Interviewer: The target is a Nitrosopumilus output domain-containing protein. Residues in both chains are numbered sequentially.

Target sequence: MRDLLKQYQCGELGYGDDRIKKALVTVTIEKILLDMGKTVYDKVIEKLNKNYNCYLTDCYENPEYLSKLLNELFGNASRSITKSIAEHLTEFETKESISRFVKVINH

Starting nanobody: QVQLVESGGGLVQAGDSLRLSCAASGRTLNILAMGWFRQAPGKERERVASILLYLGDPDYADSVKGRFTISRDNAKRTLYLQMNTLKPEDTAVYYCAAFTIYRELYWGQGTQVTVSS

Structure prediction before any mutation:
């Protein structure tokens, strides 16, 4: 029910709810990586491009790319990163509304 | 809390150009999308152009496509609307709007654009 009300509110800018969720997931990933350091952020961006020919914005639709890449870069520590992303997202969206993304990155 | 201040409005003749600016302050890192709206006397407020900041995906009302361009600076704190080939029907108060990660919508106080024949 809250997701439907939020969806109606965002329609004034001409964007559907899924586009807003994509933007929200993107900004959350970016913020967490930048909090870890610009070098970490740049390395993740480079690896996304090199390994998958994609950008940070593509992680919403392809969460497995992010989880695999973080595991390659950080090993066991990657799970704390993906849990932090999921926790920050619940400040802004219900787990139901972003459940596929959260499930995949924490798999 | 986000504050928005528009500037750049004025009186121009048909065919002229104007550039509107919207300065954002406060918790601007929370902004996901911004847009320009306008309201002419006796009409409903209408969306003119919008941009989803992290996707860089501008969207325009049909009435302004090809004439208006929405953009932002690299710091993402100022939104612009370049208005070319202005028509009398573009006369309105133009409002800047910002949509946040908490799905809140903030408005500026508006700037008047008047296009005479």

Structures and outcomes here are all computed by a predictive model, not measured, and real binding may differ. The first variant pairs D57N with D59E. Does that do anything to predicted binding at all?

Designer: Yes, it's predicted to weaken it. In the incumbent, the binder's D57 forms a salt bridge with the target's R19, and its backbone hydrogen-bonds to Y15. N57 keeps only the backbone bond, while E59 picks up a salt bridge to R19 and still touches Y15. The charge pairing has moved rather than vanished, so the contacts don't really explain the drop. The starting design remains the incumbent.

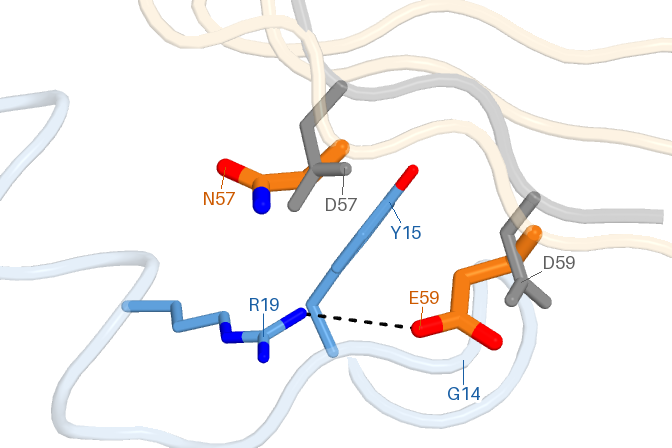
Binder swaps D57N and D59E near target residues G14, Y15 and R19, with the old side chains gray, the new ones orange and the target blue. Each close-up shows one of several predicted models, with close polar atoms joined by dashes; some don't hold up in repeat predictions, and the text doesn't count them.

Interviewer: Suppose the incumbent acquires L32T and S50D together. Which direction would binding move?

Designer: Downward, most likely, and by a lot. The model can no longer place this variant reliably on the target. Before, L32 nestles against A23, L24 and V27, while S50 hydrogen-bonds to L13's backbone and touches L13 and Y15. Polar threonine probably suits that greasy pocket poorly, but the S50D swap could matter just as much. Neither is kept.

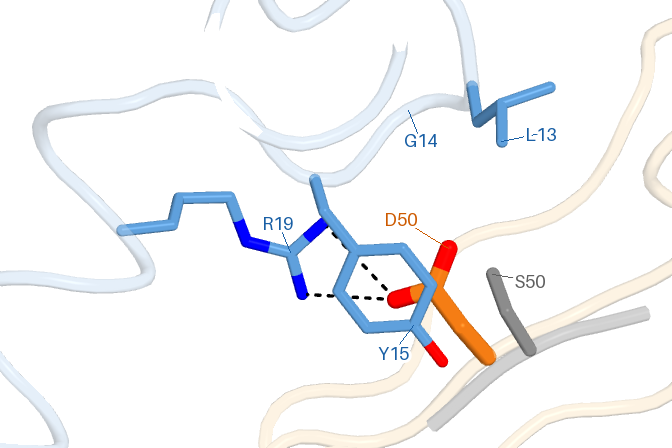
The S50D swap beside target residues L13, G14, Y15 and R19.

Interviewer: Next, L32D with I101L. Is that variant a gain or a loss for binding, in your view?

Designer: Seemingly a loss, and a large one by prediction. Again the binder has no dependable placement. L32 had sat among A23, L24 and V27, and I101 against L24 and F92. I101L swaps one greasy residue for another, so my inference is that a negative charge among greasy target residues is the bigger problem. The pair doesn't prove it, and the incumbent stands.

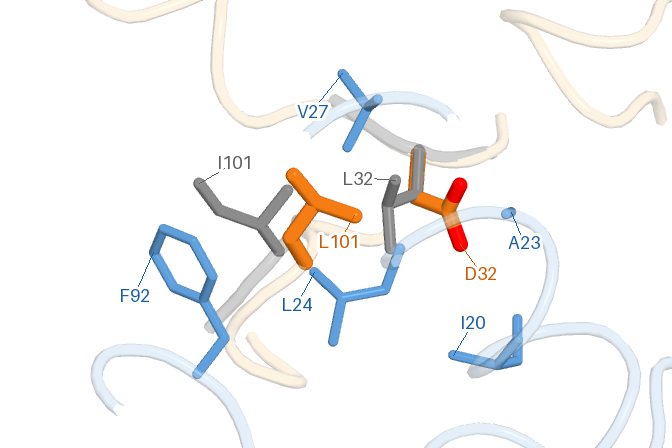
The L32D and I101L swaps laid onto the earlier design's pose, near target residues I20, A23, L24, V27 and F92.

Interviewer: Would Y102F plus R103L leave the binder binding the target any differently from the incumbent?

Designer: Yes, more weakly, according to the model. R103 starts with salt bridges to two acids, D17 and E93. L103 can't form those and rests on F92 instead. Y102 leaves F92, and F102 makes only marginal contact with H88. I101 trades F92 for V27. Losing a positive charge that faces two acids is a likely reason, though Y102F changed too. Both swaps are dropped.

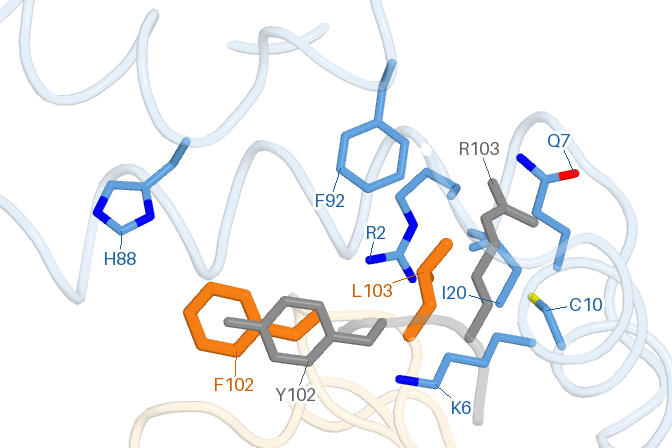
The Y102F and R103L swaps near target residues R2, K6, Q7, C10, I20, H88 and F92.

Interviewer: Hypothetically, would Y54K, D57S and L105F make this binder worse at binding the target or better?

Designer: Neither; it's predicted to come out about the same. K54 keeps Y54's contact with V27, adds T26 and gains a salt bridge with E30. S57 holds the backbone bond to Y15 but replaces the salt bridge to R19 with a hydrogen bond. F105 reaches Y8 and L13, where L105 only grazed E12, yet F37 lets go of L13. The gains and losses may simply offset. The incumbent is unchanged.

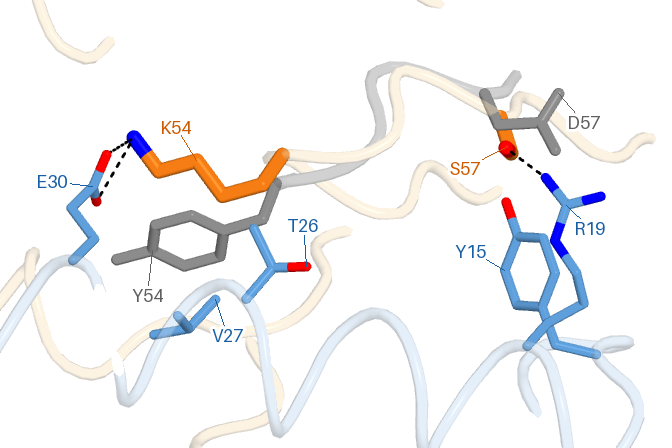
The Y54K and D57S swaps near target residues Y15, R19, T26, V27 and E30.

Interviewer: Does combining A33Y, L52I and D59Y reduce the binder's affinity for the target?

Designer: Yes, the model expects a large reduction, with no trustworthy placement left. A33 had only slight contact with L13. L52 touched Y15 and R19 and bonded to Y15 through its backbone, and D59 also lay against Y15. Two much bulkier tyrosines may be hard to fit, but the three swaps can't be told apart here. None is carried forward.

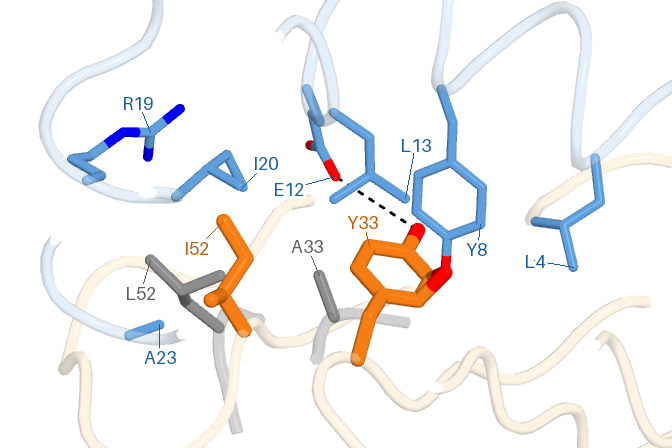
The A33Y and L52I swaps near target residues L4, Y8, E12, L13, R19, I20 and A23.

Interviewer: Now Y54V with D57E. Does that do anything to binding at all?

Designer: Yes, it's predicted to strengthen it. V54 touches A23, T26 and V27, where Y54 met only V27. E57 preserves both the salt bridge to R19 and the backbone bond to Y15. D59 gains contact with G14 and a backbone bond to Y15, though F37 loses L13 and I51 loses its backbone bond. A compact greasy side chain plausibly suits position 54, but the swaps came together. Both join the incumbent.

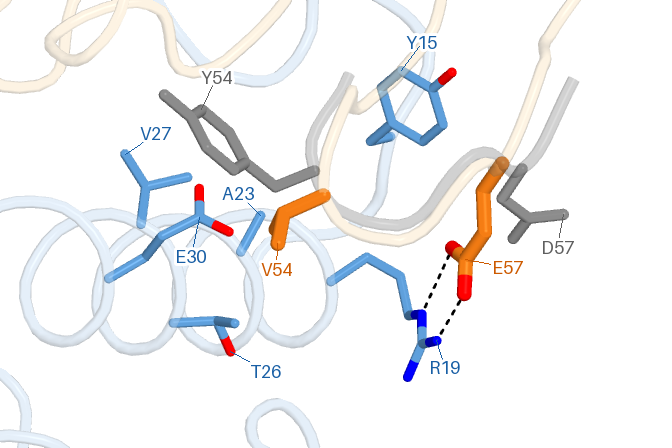
The Y54V and D57E swaps near target residues Y15, R19, A23, T26, V27 and E30.

Interviewer: If that incumbent acquires L52I and I101V, which direction would binding move?

Designer: Upward, most likely. I52 keeps Y15 and R19 but gives up A23 and the backbone bond to Y15. V101 stays on L24 and exchanges V27 for F92. The whole pose shifts: L32 now reaches I20, and F37 meets E12 and L13, while D59 loses its contacts with G14 and Y15. The extra greasy contact may be what helps. Both swaps are kept.

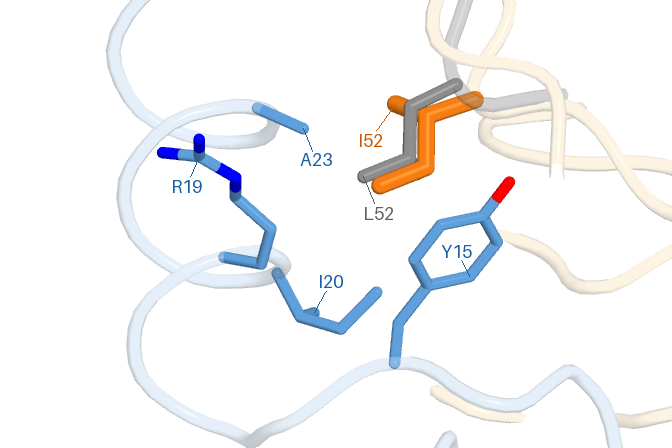
The L52I swap near target residues Y15, R19, I20 and A23.

Interviewer: Is a variant with I52T and P58L a gain or a loss?

Designer: Seemingly a loss, and a heavy one in the model, which can't settle on a placement. I52 had rested on Y15 and R19; P58 had only a light touch on Y15. Threonine is more polar and may serve position 52 less well, though P58L could also be responsible. The incumbent keeps I52 and P58.

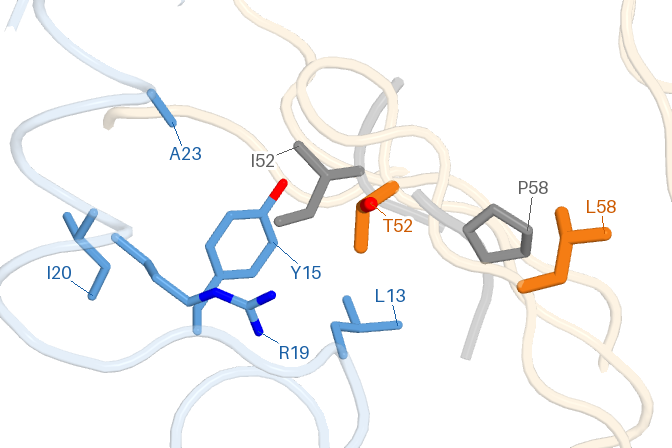
The I52T and P58L swaps near target residues L13, Y15, R19, I20 and A23.

Interviewer: Would S50G, I51L and L105D leave the binder binding any differently?

Designer: Yes, more weakly, by prediction. G50 retains the backbone bond to Y15 but loses S50's hydrogen bond to L13's backbone and its contacts with L13 and Y15. L51 loses its backbone bond to Y15, and D105 moves from E12 to Q9. R47 and D59 gain bonds to L13 and Y15, but R103 loses D17. Glycine has no side chain to replace serine's contacts, which may contribute. All three are rejected.

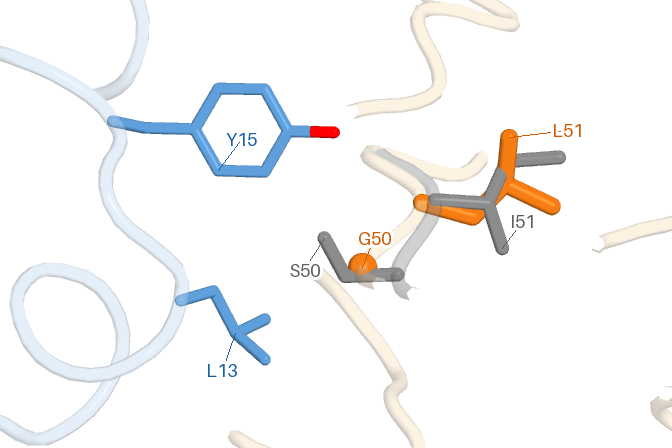
The S50G and I51L swaps near target residues L13 and Y15.

Interviewer: Would L55F, Y102F and R103T make the binder worse or better?

Designer: Worse, and by a wide margin in the model. F55 keeps K22, A23 and T57 and even adds R19. F102, however, moves from F92 to E91, and T103 gives up the salt bridges to D17 and E93 for a faint contact with Q7. L32, I52 and V101 each lose a contact as well. Threonine carries no charge to answer those acids, a probable factor among three swaps. The incumbent holds.

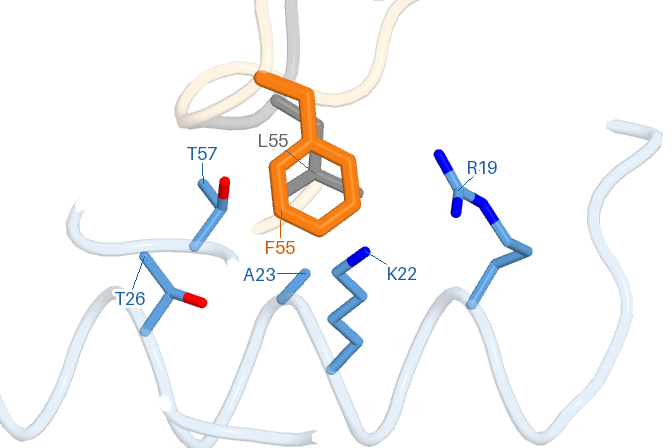
The L55F swap near target residues R19, K22, A23, T26 and T57.

Interviewer: Does R103F with L105K reduce the binder's affinity?

Designer: Yes, the prediction is a reduction. F103 settles on Q9, and the bridges to D17 and E93 disappear. K105 stays by E12 and forms a salt bridge there. I52 and D59 gain backbone bonds to Y15, but L32 loses I20 and V27, and F37 loses L13. One new salt bridge may not make up for those losses. Neither swap is adopted.

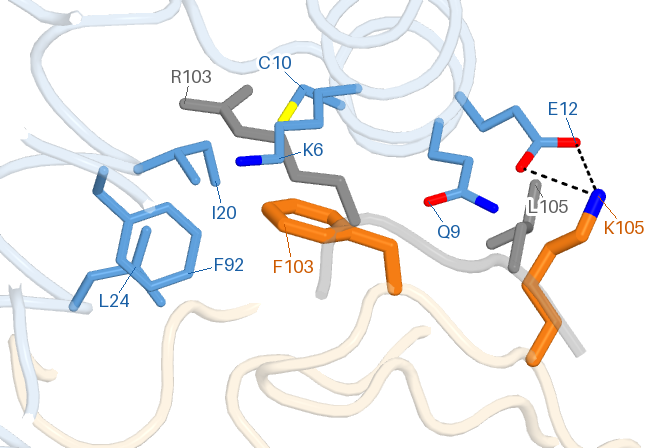
The R103F and L105K swaps near target residues K6, Q9, C10, E12, I20, L24 and F92.

Interviewer: And L32V with R103T: does that do anything to binding?

Designer: Yes, it's expected to weaken it greatly. L32 touches I20, A23, L24 and V27; the smaller V32 reaches only A23. T103 again lacks the salt bridges to D17 and E93, merely brushing F92. D59 gains a backbone bond to Y15 and V101 gains V27. Lost greasy surface and lost charge could both be at work, and this pair can't separate them. L32 and R103 stay.

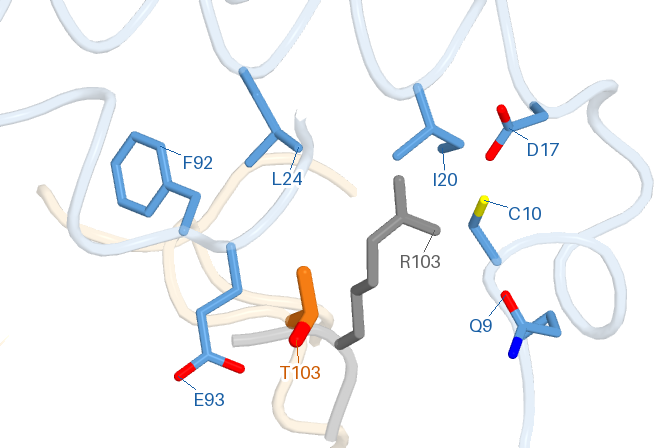
The R103T swap near target residues Q9, C10, D17, I20, L24, F92 and E93.

Interviewer: If the incumbent acquires S50T and V101I, which way does binding go?

Designer: Downward, most likely. T50 keeps the hydrogen bond to L13's backbone and its own backbone bond to Y15, but no longer rests against Y15. I101 touches L24 and F92 just as V101 did. R103 gains K6, while L32 loses I20. Those are small changes, and they don't fully account for the drop. S50 and V101 remain.

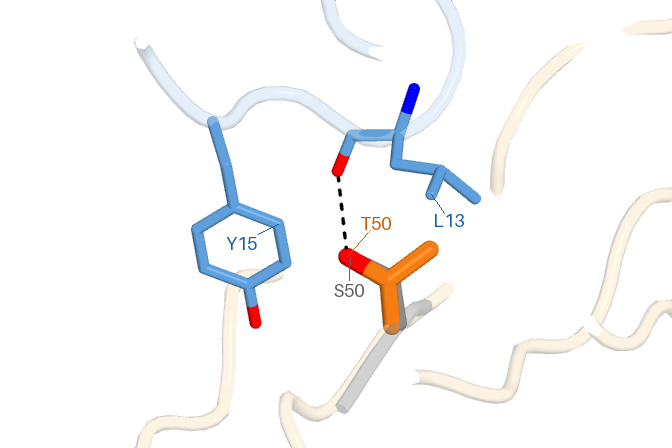
The S50T swap near target residues L13 and Y15.

Interviewer: Is the variant with E57G, F99L and L105K a gain or a loss?

Designer: Seemingly a gain, by the model's reckoning. G57 has no lasting contact, so E57's salt bridge to R19 and backbone bond to Y15 are gone. L99 keeps L13 and I20, adds E12 and leaves Q9 and C10. K105 moves from E12 to G11 and L13. S50 and D59 now hydrogen-bond to Y15, and L55 reaches R19, though S50 gives up L13's backbone. The contacts don't show which swap helps. All three enter the incumbent.

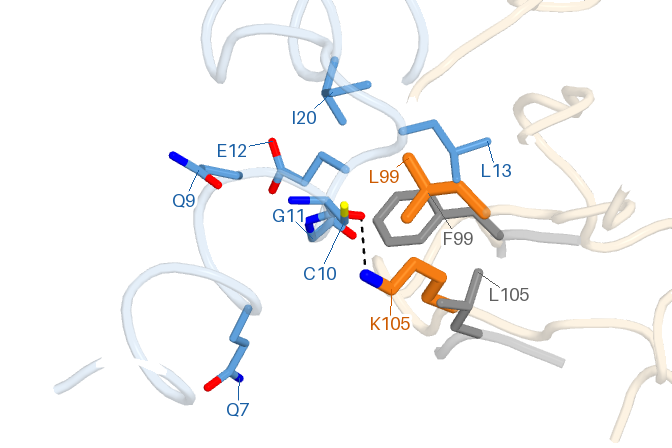
The F99L and L105K swaps near target residues Q7, Q9, C10, G11, E12, L13 and I20.

Interviewer: Would V54R and Y102K leave the binder binding any differently?

Designer: Yes, far more weakly, the model suggests. R54 keeps V27 and gains a salt bridge with E30, but drops A23 and T26. K102 still touches F92 yet loses Y102's hydrogen bond and contact with E91. Elsewhere, L55 loses R19, D59 loses its bond to Y15 and K105 loses G11. The new salt bridge probably doesn't repay all that. Both swaps are discarded.

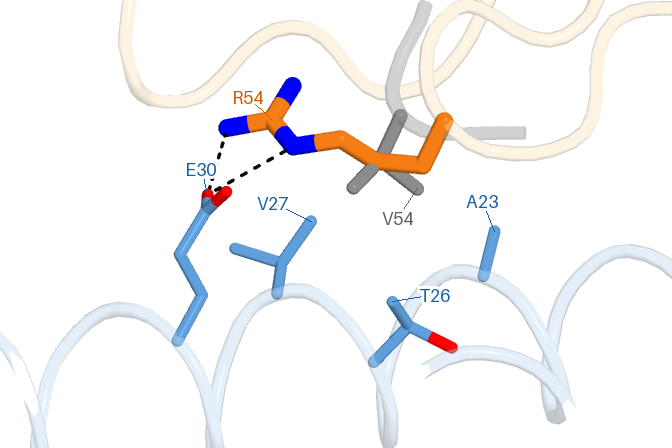
The V54R swap near target residues A23, T26, V27 and E30.

Interviewer: So which design is the overall best?

Designer: The one carrying L52I, Y54V, D57G, F99L, I101V and L105K. It's predicted to bind far better than the starting design, with a confidently modelled interface.

Final design: QVQLVESGGGLVQAGDSLRLSCAASGRTLNILAMGWFRQAPGKERERVASIILVLGGPDYADSVKGRFTISRDNAKRTLYLQMNTLKPEDTAVYYCAALTVYREKYWGQGTQVTVSS

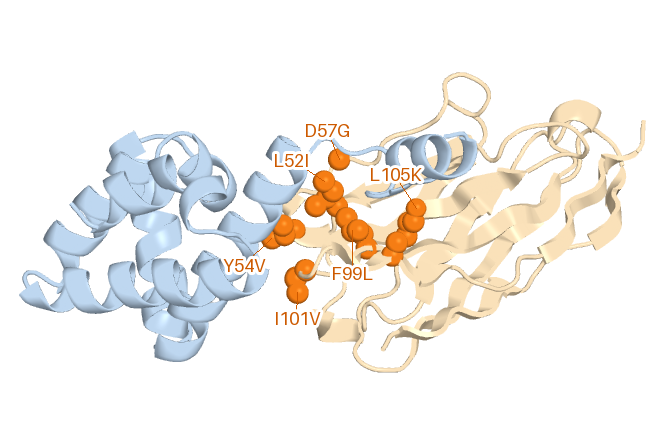
The whole final complex, with the target pale blue, the binder pale orange and the changed side chains as orange spheres.

Interviewer: What does this target want from a binder?

Designer: The predictions favor a greasy core. Leucine at 32 sits among I20, A23, L24 and V27, and threonine, aspartate and valine there all appear in much weaker variants. Isoleucine at 52, valine at 54 and valine at 101 extend that core, and leucine at 99 covers L13 and I20.

Around it, they favor keeping arginine at 103, facing E12, D17 and E93: every replacement coincides with a loss, though always alongside another swap. Tyrosine at 102, near E91 and F92, and serine at 50, near Y15, have similar support.

Position 57 looks tolerant, since serine is neutral and both glutamate and glycine appear in gains. Lysine at 105 is less certain, appearing in one loss and one gain.

What to avoid is charge or lost bulk at 32, threonine at 52, and trading greasy contact at 54 for arginine's salt bridge. Since most swaps came in groups, these are leanings, not rules.